# Designing a minibinder against a MarR family regulator

The target was a DNA-binding transcriptional regulator of the MarR family, from Actinomycetes.

Target sequence: MTVNNSDNSPEPVAGPANDLGVLISTLYRAFERELWQALAERGFADLGARHGSVLAHLRPEGVRAVELSRASGQHKQIVGTIVDELEALGYVERRPDPGDRRAKLVVPTERGIAQRAAAAEVITAYERRQTELLGPERFAQFRAALRELTDAARSAD

Starting minibinder, 66 residues: MTKEEMREVYEKYFKKFLKAAKKAGLYDPEDDEYYEDIFNFIWKVIENNDFDDEDELLEFLRSVFR

In silico complex, binder last:
Amino acid sequence: MTVNNSDNSPEPVAGPANDLGVLISTLYRAFERELWQALAERGFADLGARHGSVLAHLRPEGVRAVELSRASGQHKQIVGTIVDELEALGYVERRPDPGDRRAKLVVPTERGIAQRAAAAEVITAYERRQTELLGPERFAQFRAALRELTDAARSAD
Amino acid sequence: MTKEEMREVYEKYFKKFLKAAKKAGLYDPEDDEYYEDIFNFIWKVIENNDFDDEDELLEFLRSVFR
Repeated sequence: MTVNNSDNSPEPVAGPANDLGVLISTLYRAFERELWQALAERGFADLGARHGSVLAHLRPEGVRAVELSRASGQHKQIVGTIVDELEALGYVERRPDPGDRRAKLVVPTERGIAQRAAAAEVITAYERRQTELLGPERFAQFRAALRELTDAARSAD
Repeated sequence: MTKEEMREVYEKYFKKFLKAAKKAGLYDPEDDEYYEDIFNFIWKVIENNDFDDEDELLEFLRSVFR
């Protein structure tokens, strides 16, 4: 009857709500939802999360699609389709790379630049609310820890 | 591959993916619209690209649906 209930060091069964992966995804989905809702209110309702994965890595001088694929961690076929959508919507355009005429740069348009500025404002406001929730010291510690973990994840590749 | 061949391979793959997700408890009926959007977007990616054979398409799908 004393069932050998624990001699094999039973793994703790993580509850779904406490799983680190669940916490990360829950927080990210909430952030994503708030971001795209706020951007829609500012005239960017034709964009969504998949476009954000590409837009976040653009630079004013342009970026090659292969660099976008590497930075976002997505296949070139997926990135290419997203860039096609963004071009059709008027957020980016393709221009020849002056350093290699066979290559194209994905360059933000004036609308793409405006969207980036709007996104920066929304993200700043979001971080301000998180700072109010946690207090400036706890939020700073959280942000520093998150940066360390993300830096480590990038270096492992 | 023809478009019809690619569609048939993709539909079969995605059905297996959903079945596995349901078995693992990762699929909720509230998620139907979310998975439908993913299905349609990846089909658009497949349509816009050429795949030489089924093995190439399956390799792409495995990398996308890790």

All structures and binding outcomes described here were predicted computationally, and none was measured in an assay.

## Step 1: F60Y

The binder's F60, on helix 3, lay against target residues H75, Q77 and I78. Following F60Y, the binder was predicted to bind less tightly than the starting design, which remained the parent sequence. The variant could not be placed reliably on the target. Tyrosine adds only a hydroxyl, so this site may have lacked the room or the hydrogen-bond partner for it.

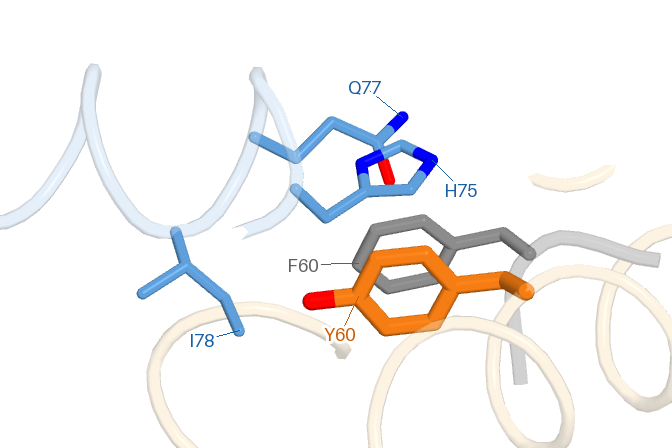
F60Y with the old side chain in gray, the new one in orange, and target residues H75, Q77 and I78 in blue. The close-ups each come from a single predicted structure, whose polar contacts are dashed; some don't hold up in repeat predictions, and the text doesn't count them.

## Step 2: Y35F and F41L

Both changes fell on binder helix 2, where Y35 had no consistent target contact and F41 sat among the target's R50, I78, T81, I82 and E85. Under Y35F and F41L, predicted affinity went up, and the variant became the parent sequence.

The binder shifted on the target. F35 now rested on R29, while L41 kept all the phenylalanine's partners except E85. The backbone of binder L26 gained a hydrogen bond to R29, binder E30 formed a salt bridge with R33, and binder N49 stopped packing against Q77. A smaller side chain at 41 or a less polar one at 35 may have let the helix settle, but neither was tested alone.

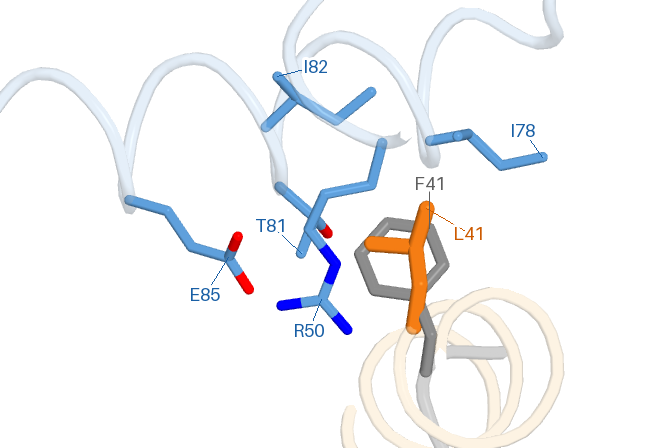
F41L among target residues R50, I78, T81, I82 and E85.

## Step 3: A24K and L41Y

A24, on binder helix 1, only grazed the target's P16 and V22, whereas L41 was seated against R50, I78, T81 and I82. For A24K with L41Y, predicted binding was far lower, and both were dropped. No dependable pose emerged. A large ring with a polar tip plausibly fitted poorly beside the two isoleucines, although the lysine could also have contributed.

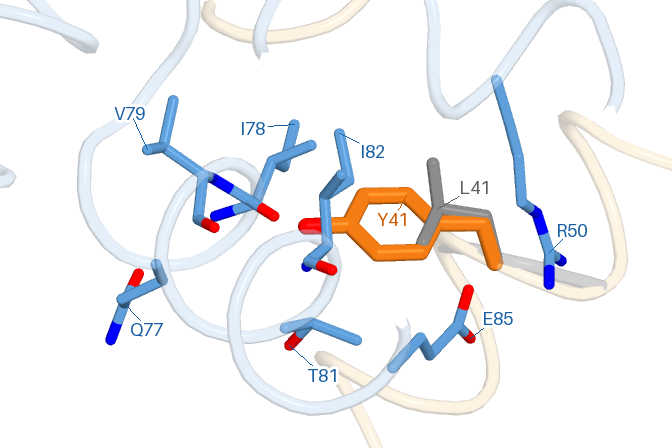
L41Y, laid onto the earlier design's pose, with target residues including R50, I78, T81 and I82.

## Step 4: N40Y

N40, on binder helix 2, made only glancing contact with the target's R50. Next to the parent sequence, the N40Y variant was predicted to bind far worse, and it was set aside. Its placement was too uncertain to read contacts from, but an aromatic ring may have been too bulky so near the arginine.

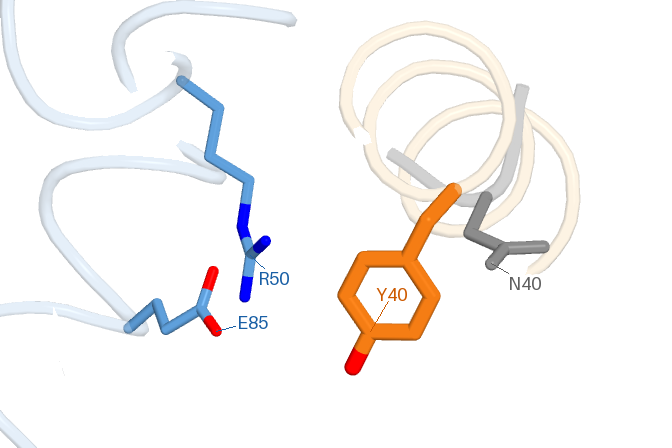
N40Y beside target residues R50 and E85.

## Step 5: L41W

This change replaced the binder leucine that touched the target's R50, I78, T81 and I82. Following L41W, the binder was expected to hold the target less tightly, so leucine stayed. The variant had no well-defined binding position. The likeliest reading was that this patch accommodated a compact hydrophobic side chain more easily than an indole.

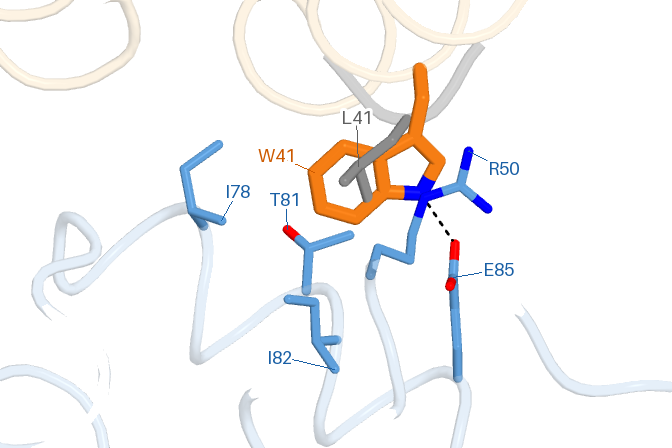
L41W among target residues R50, I78, T81, I82 and E85.

## Step 6: G25Y and N49Y

Both positions lay in binder loops: G25 brushed the target's P16 and V22, and N49 hydrogen-bonded to Q77. Under G25Y and N49Y, computed affinity fell sharply, and the parent sequence stood. There was no trustworthy pose to inspect. Replacing glycine may have strained its loop, and tyrosine at 49 may have cost the hydrogen bond, but the effects could not be separated.

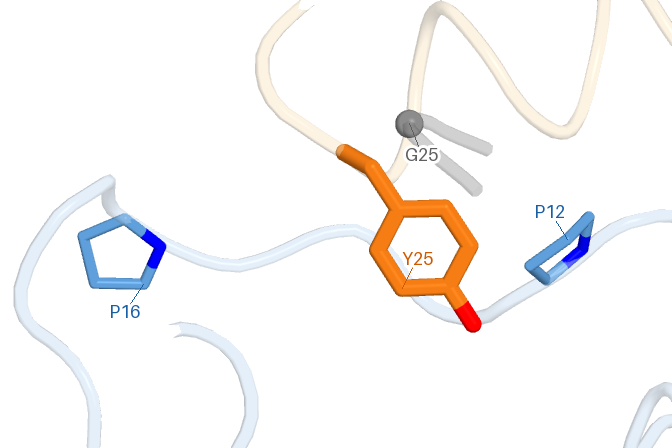
G25Y with target residues P12 and P16.

## Step 7: Y10F, V45T and D55E

V45, on binder helix 2, lay against the target's Q77, I78 and T81. Y10 on helix 1 and D55 on helix 3 had no lasting target contact. For Y10F, V45T and D55E together, predicted binding was higher, and all three were carried forward.

T45 still touched Q77 and I78 and now hydrogen-bonded to T81, while F10 and E55 stayed out of the interface. Binder F60 picked up contact with Q77, and binder D37 lost a backbone hydrogen bond to R50. Threonine keeps valine's branched shape while offering a hydroxyl, which made it an appealing explanation, though the other changes could have helped through the fold.

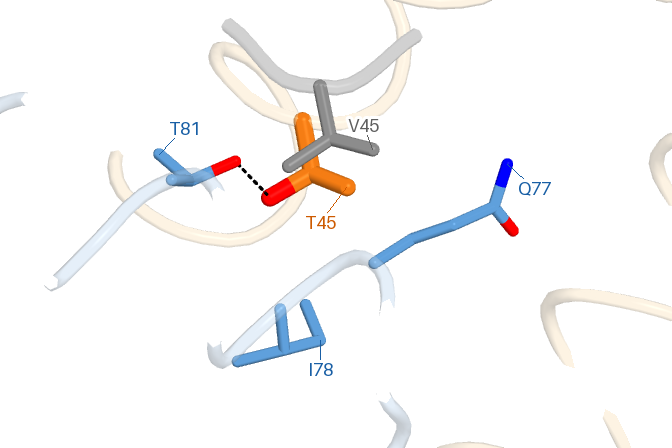
V45T against target residues Q77, I78 and T81.

## Step 8: N40D

The binder's N40 was still only just within reach of the target's R50. Next to the parent sequence, the N40D variant bound better in the prediction and took its place. D40 formed a salt bridge with R50, and binder D37 recovered its backbone hydrogen bond to that arginine. Aspartate supplies a complementary charge at almost the same size, which probably explained why it helped where tyrosine had hurt.

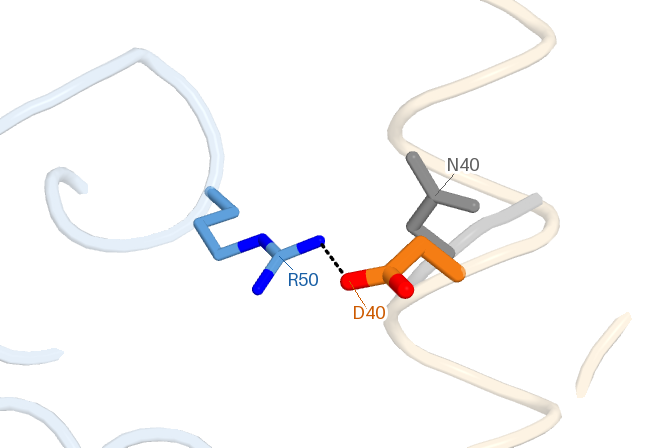
N40D beside target residue R50.

## Step 9: N49T

The binder's loop residue N49 both touched and hydrogen-bonded to the target's Q77. Following N49T, the binder was predicted to bind about as tightly as the parent sequence, which was retained. T49 kept the hydrogen bond, suggesting that another small polar side chain could do the same job.

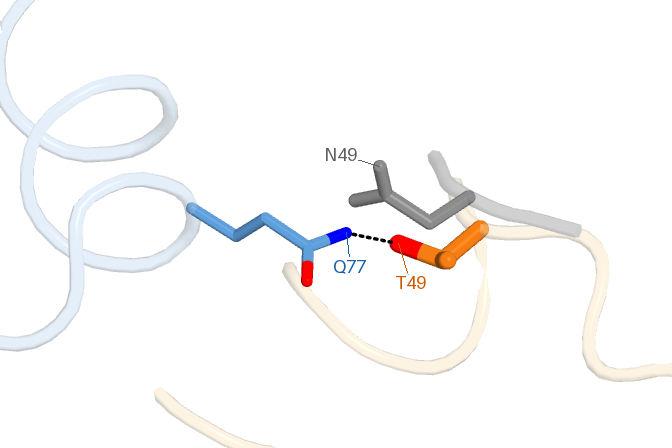
N49T beside target residue Q77.

## Step 10: A21L and S63Q

S63, on binder helix 3, hydrogen-bonded to the target's H75, while A21 on helix 1 had no regular target partner. Under A21L and S63Q, modelled affinity rose, and the pair entered the parent sequence.

Q63 kept the hydrogen bond and also lay against H75. L21 remained outside the interface, and binder F60 lost contact with I78. The longer glutamine may have covered the histidine better, or leucine may have firmed up the binder's helices; this step did not distinguish them.

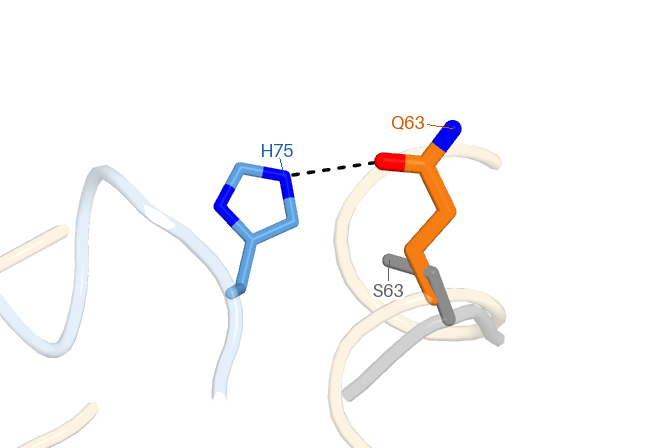
S63Q beside target residue H75.

## Step 11: K44N and N49Y

K44, on binder helix 2, lay along the target's T81 and E85 and formed a salt bridge with the latter. Binder N49 held its hydrogen bond to Q77. For K44N with N49Y, computed binding was much lower, and neither was kept.

N44 merely skimmed R50, T81 and E85, and Y49 leaned on Q77 without hydrogen-bonding to it. Asparagine has neither lysine's reach nor its charge, so the lost salt bridge was a likely cause, perhaps together with the lost hydrogen bond.

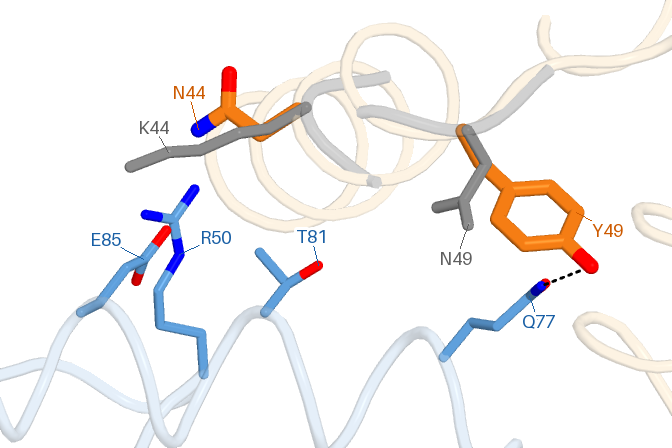
K44N and N49Y with target residues R50, Q77, T81 and E85.

## Step 12: E30I and F60P

E30, on binder helix 2, was salt-bridged to the target's R33, and binder F60 rested on H75 and Q77. Next to the parent sequence, the variant with E30I and F60P was predicted to bind far worse and was discarded. It yielded no reliable pose. Isoleucine cannot form the salt bridge, and proline, besides removing the aromatic ring, would probably have distorted helix 3.

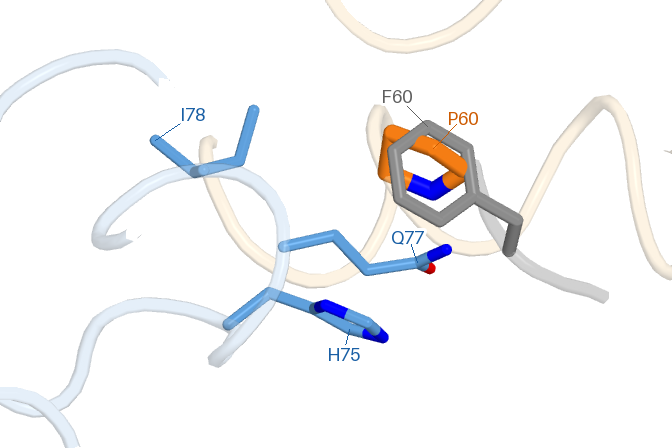
F60P, laid onto the earlier design's pose, with target residues H75, Q77 and I78.

## Step 13: F60L

Here the binder's F60, in contact with the target's H75 and Q77, was changed alone. Following F60L, the binder was expected to bind less tightly, so phenylalanine stayed. L60 reached H75 but no longer Q77. Taken with the tyrosine result, this suggested a preference for a broad, flat side chain without a polar tip.

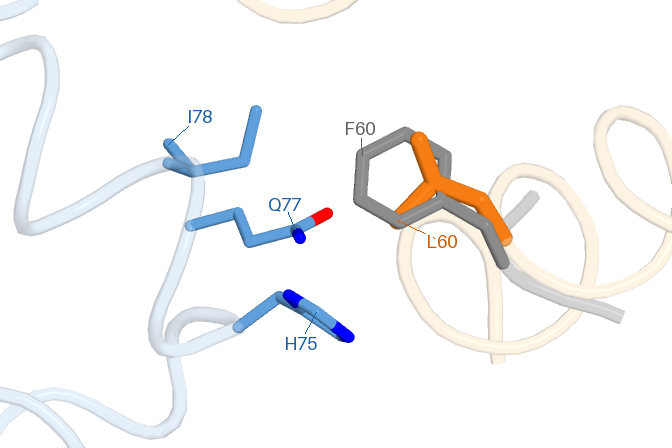
F60L with target residues H75, Q77 and I78.

## Step 14: E30K and N49Q

The binder's E30 paired with the target's R33, and its N49 hydrogen-bonded to Q77. Under E30K and N49Q, predicted affinity held roughly steady, and the parent sequence was unchanged.

Q49 preserved the hydrogen bond. K30 lay against R33, bringing two positive charges close, and binder Q63 no longer packed against H75. That a charge reversal was tolerated suggested that the salt bridge at 30 mattered little, unless Q49 compensated for its loss.

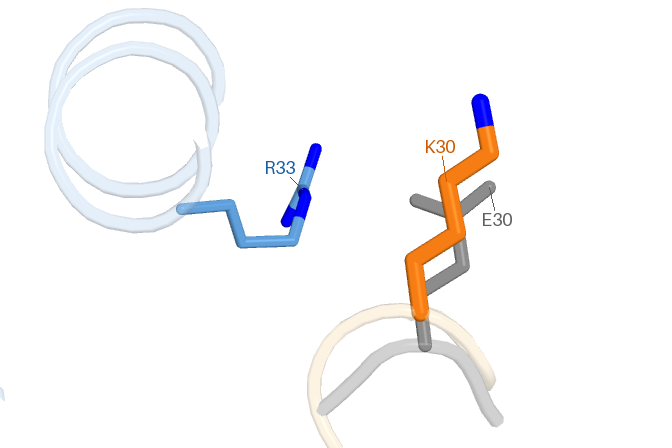
E30K beside target residue R33.

## Step 15: D31I, K44D and F60P

D31, on binder helix 2, formed salt bridges with the target's R29 and R33. Binder K44 touched T81 and paired with E85, and binder F60 met H75 and Q77. For D31I, K44D and F60P together, predicted binding was far lower, and none was adopted.

The complex could not be modelled with confidence. Any of the changes might have been responsible: D31I removed an acid from two arginines, K44D would have set an acid opposite E85, and F60P put proline into a helix.

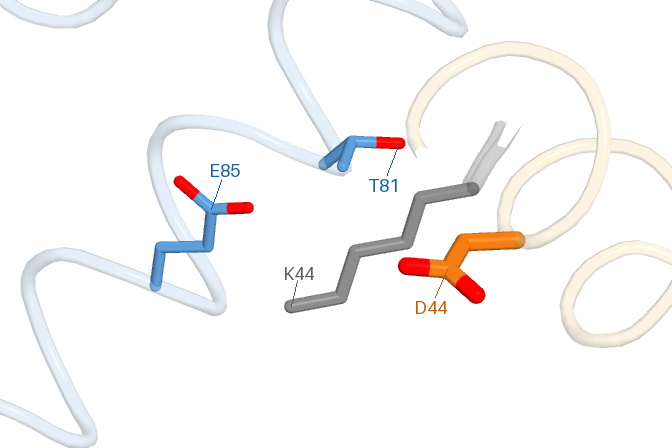
K44D, laid onto the earlier design's pose, with target residues T81 and E85.

## Step 16: A24N and N49D

The binder's A24 lightly touched the target's V22, and its N49 hydrogen-bonded to Q77. Next to the parent sequence, the variant with A24N and N49D was predicted to bind about equally well, and it was not carried forward. N24 only brushed P16 and V22, while D49 maintained the bond to Q77. Apparently little was gained or lost at either site.

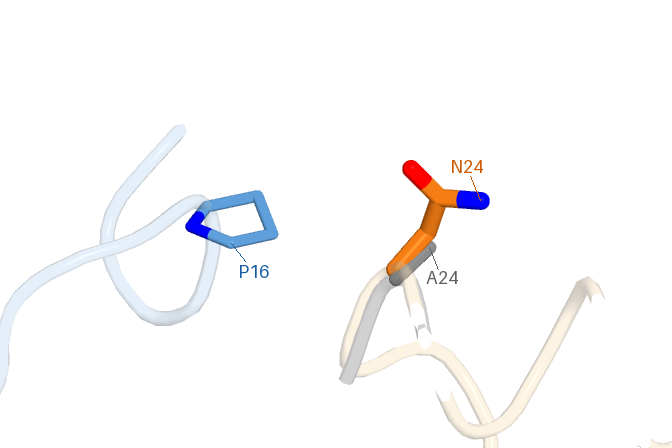
A24N near target residue P16.

## Step 17: E30R, Y34E and N49Y

On binder helix 2, E30 paired with the target's R33 and Y34 covered the target's A49. The binder's own N49 hydrogen-bonded to Q77. Following E30R, Y34E and N49Y, the binder was predicted to bind far less tightly, and the parent sequence was kept.

The pose moved. R30 sat near the like-charged R29, E34 left A49 and scarcely reached R29, and Y49 again touched Q77 without a hydrogen bond. Binder L26 lost its hold on V22 and R29, and binder D31 its salt bridge to R33. Charge repulsion and lost aromatic packing may both have contributed. Every variant containing N49Y fared far worse, but that change was never tested alone.

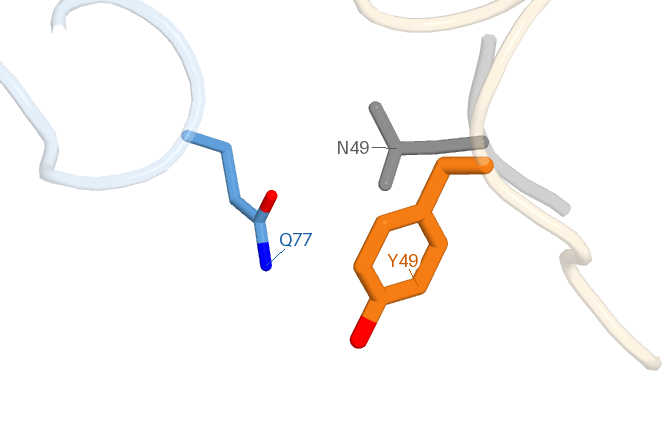
N49Y beside target residue Q77.

## The final design and what the target wanted

The best design was the parent sequence established in step 10, carrying Y10F, A21L, Y35F, N40D, F41L, V45T, D55E and S63Q. It was predicted to bind far better than the starting design, with a confidently modelled interface.

Final sequence: MTKEEMREVFEKYFKKFLKALKKAGLYDPEDDEYFEDIFDLIWKTIENNDFDDEEELLEFLRQVFR

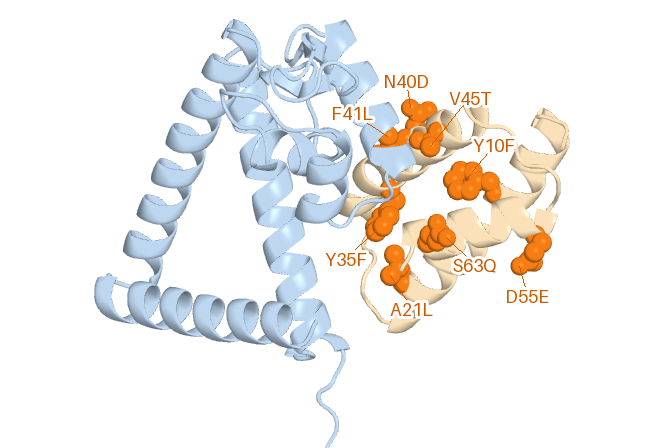
The final complex, with the target in pale blue, the binder in pale orange and the side chains that differ from the start as orange spheres.

The predictions favored an interface carried mainly by binder helix 2, with a compact hydrophobic residue at 41 against the target's R50, I78, T81 and I82. Nearby, binder I42 touched I78, and threonine at 45 combined packing with a hydrogen bond to T81. Complementary charges surrounded this patch: acids at 37 and 40 for R50, an acid at 31 for R29 and R33, and lysine at 44 for E85. The acid at 30 appeared less important. Binder L26, Y34 and F35 added packing on the target's V22, A49 and R29, respectively.

On binder helix 3, the predictions favored phenylalanine at 60 over tyrosine or leucine, with Q63 and V64 joining it around the target's H75. Binder position 49 accepted asparagine, threonine, glutamine or aspartate, each of which hydrogen-bonded to Q77. The clearest things to avoid were tyrosine at 40 and tryptophan at 41. On the weaker evidence of combined changes, the predictions also disfavored tyrosine at 25, 41 or 49, proline at 60, and giving up D31, Y34 or K44.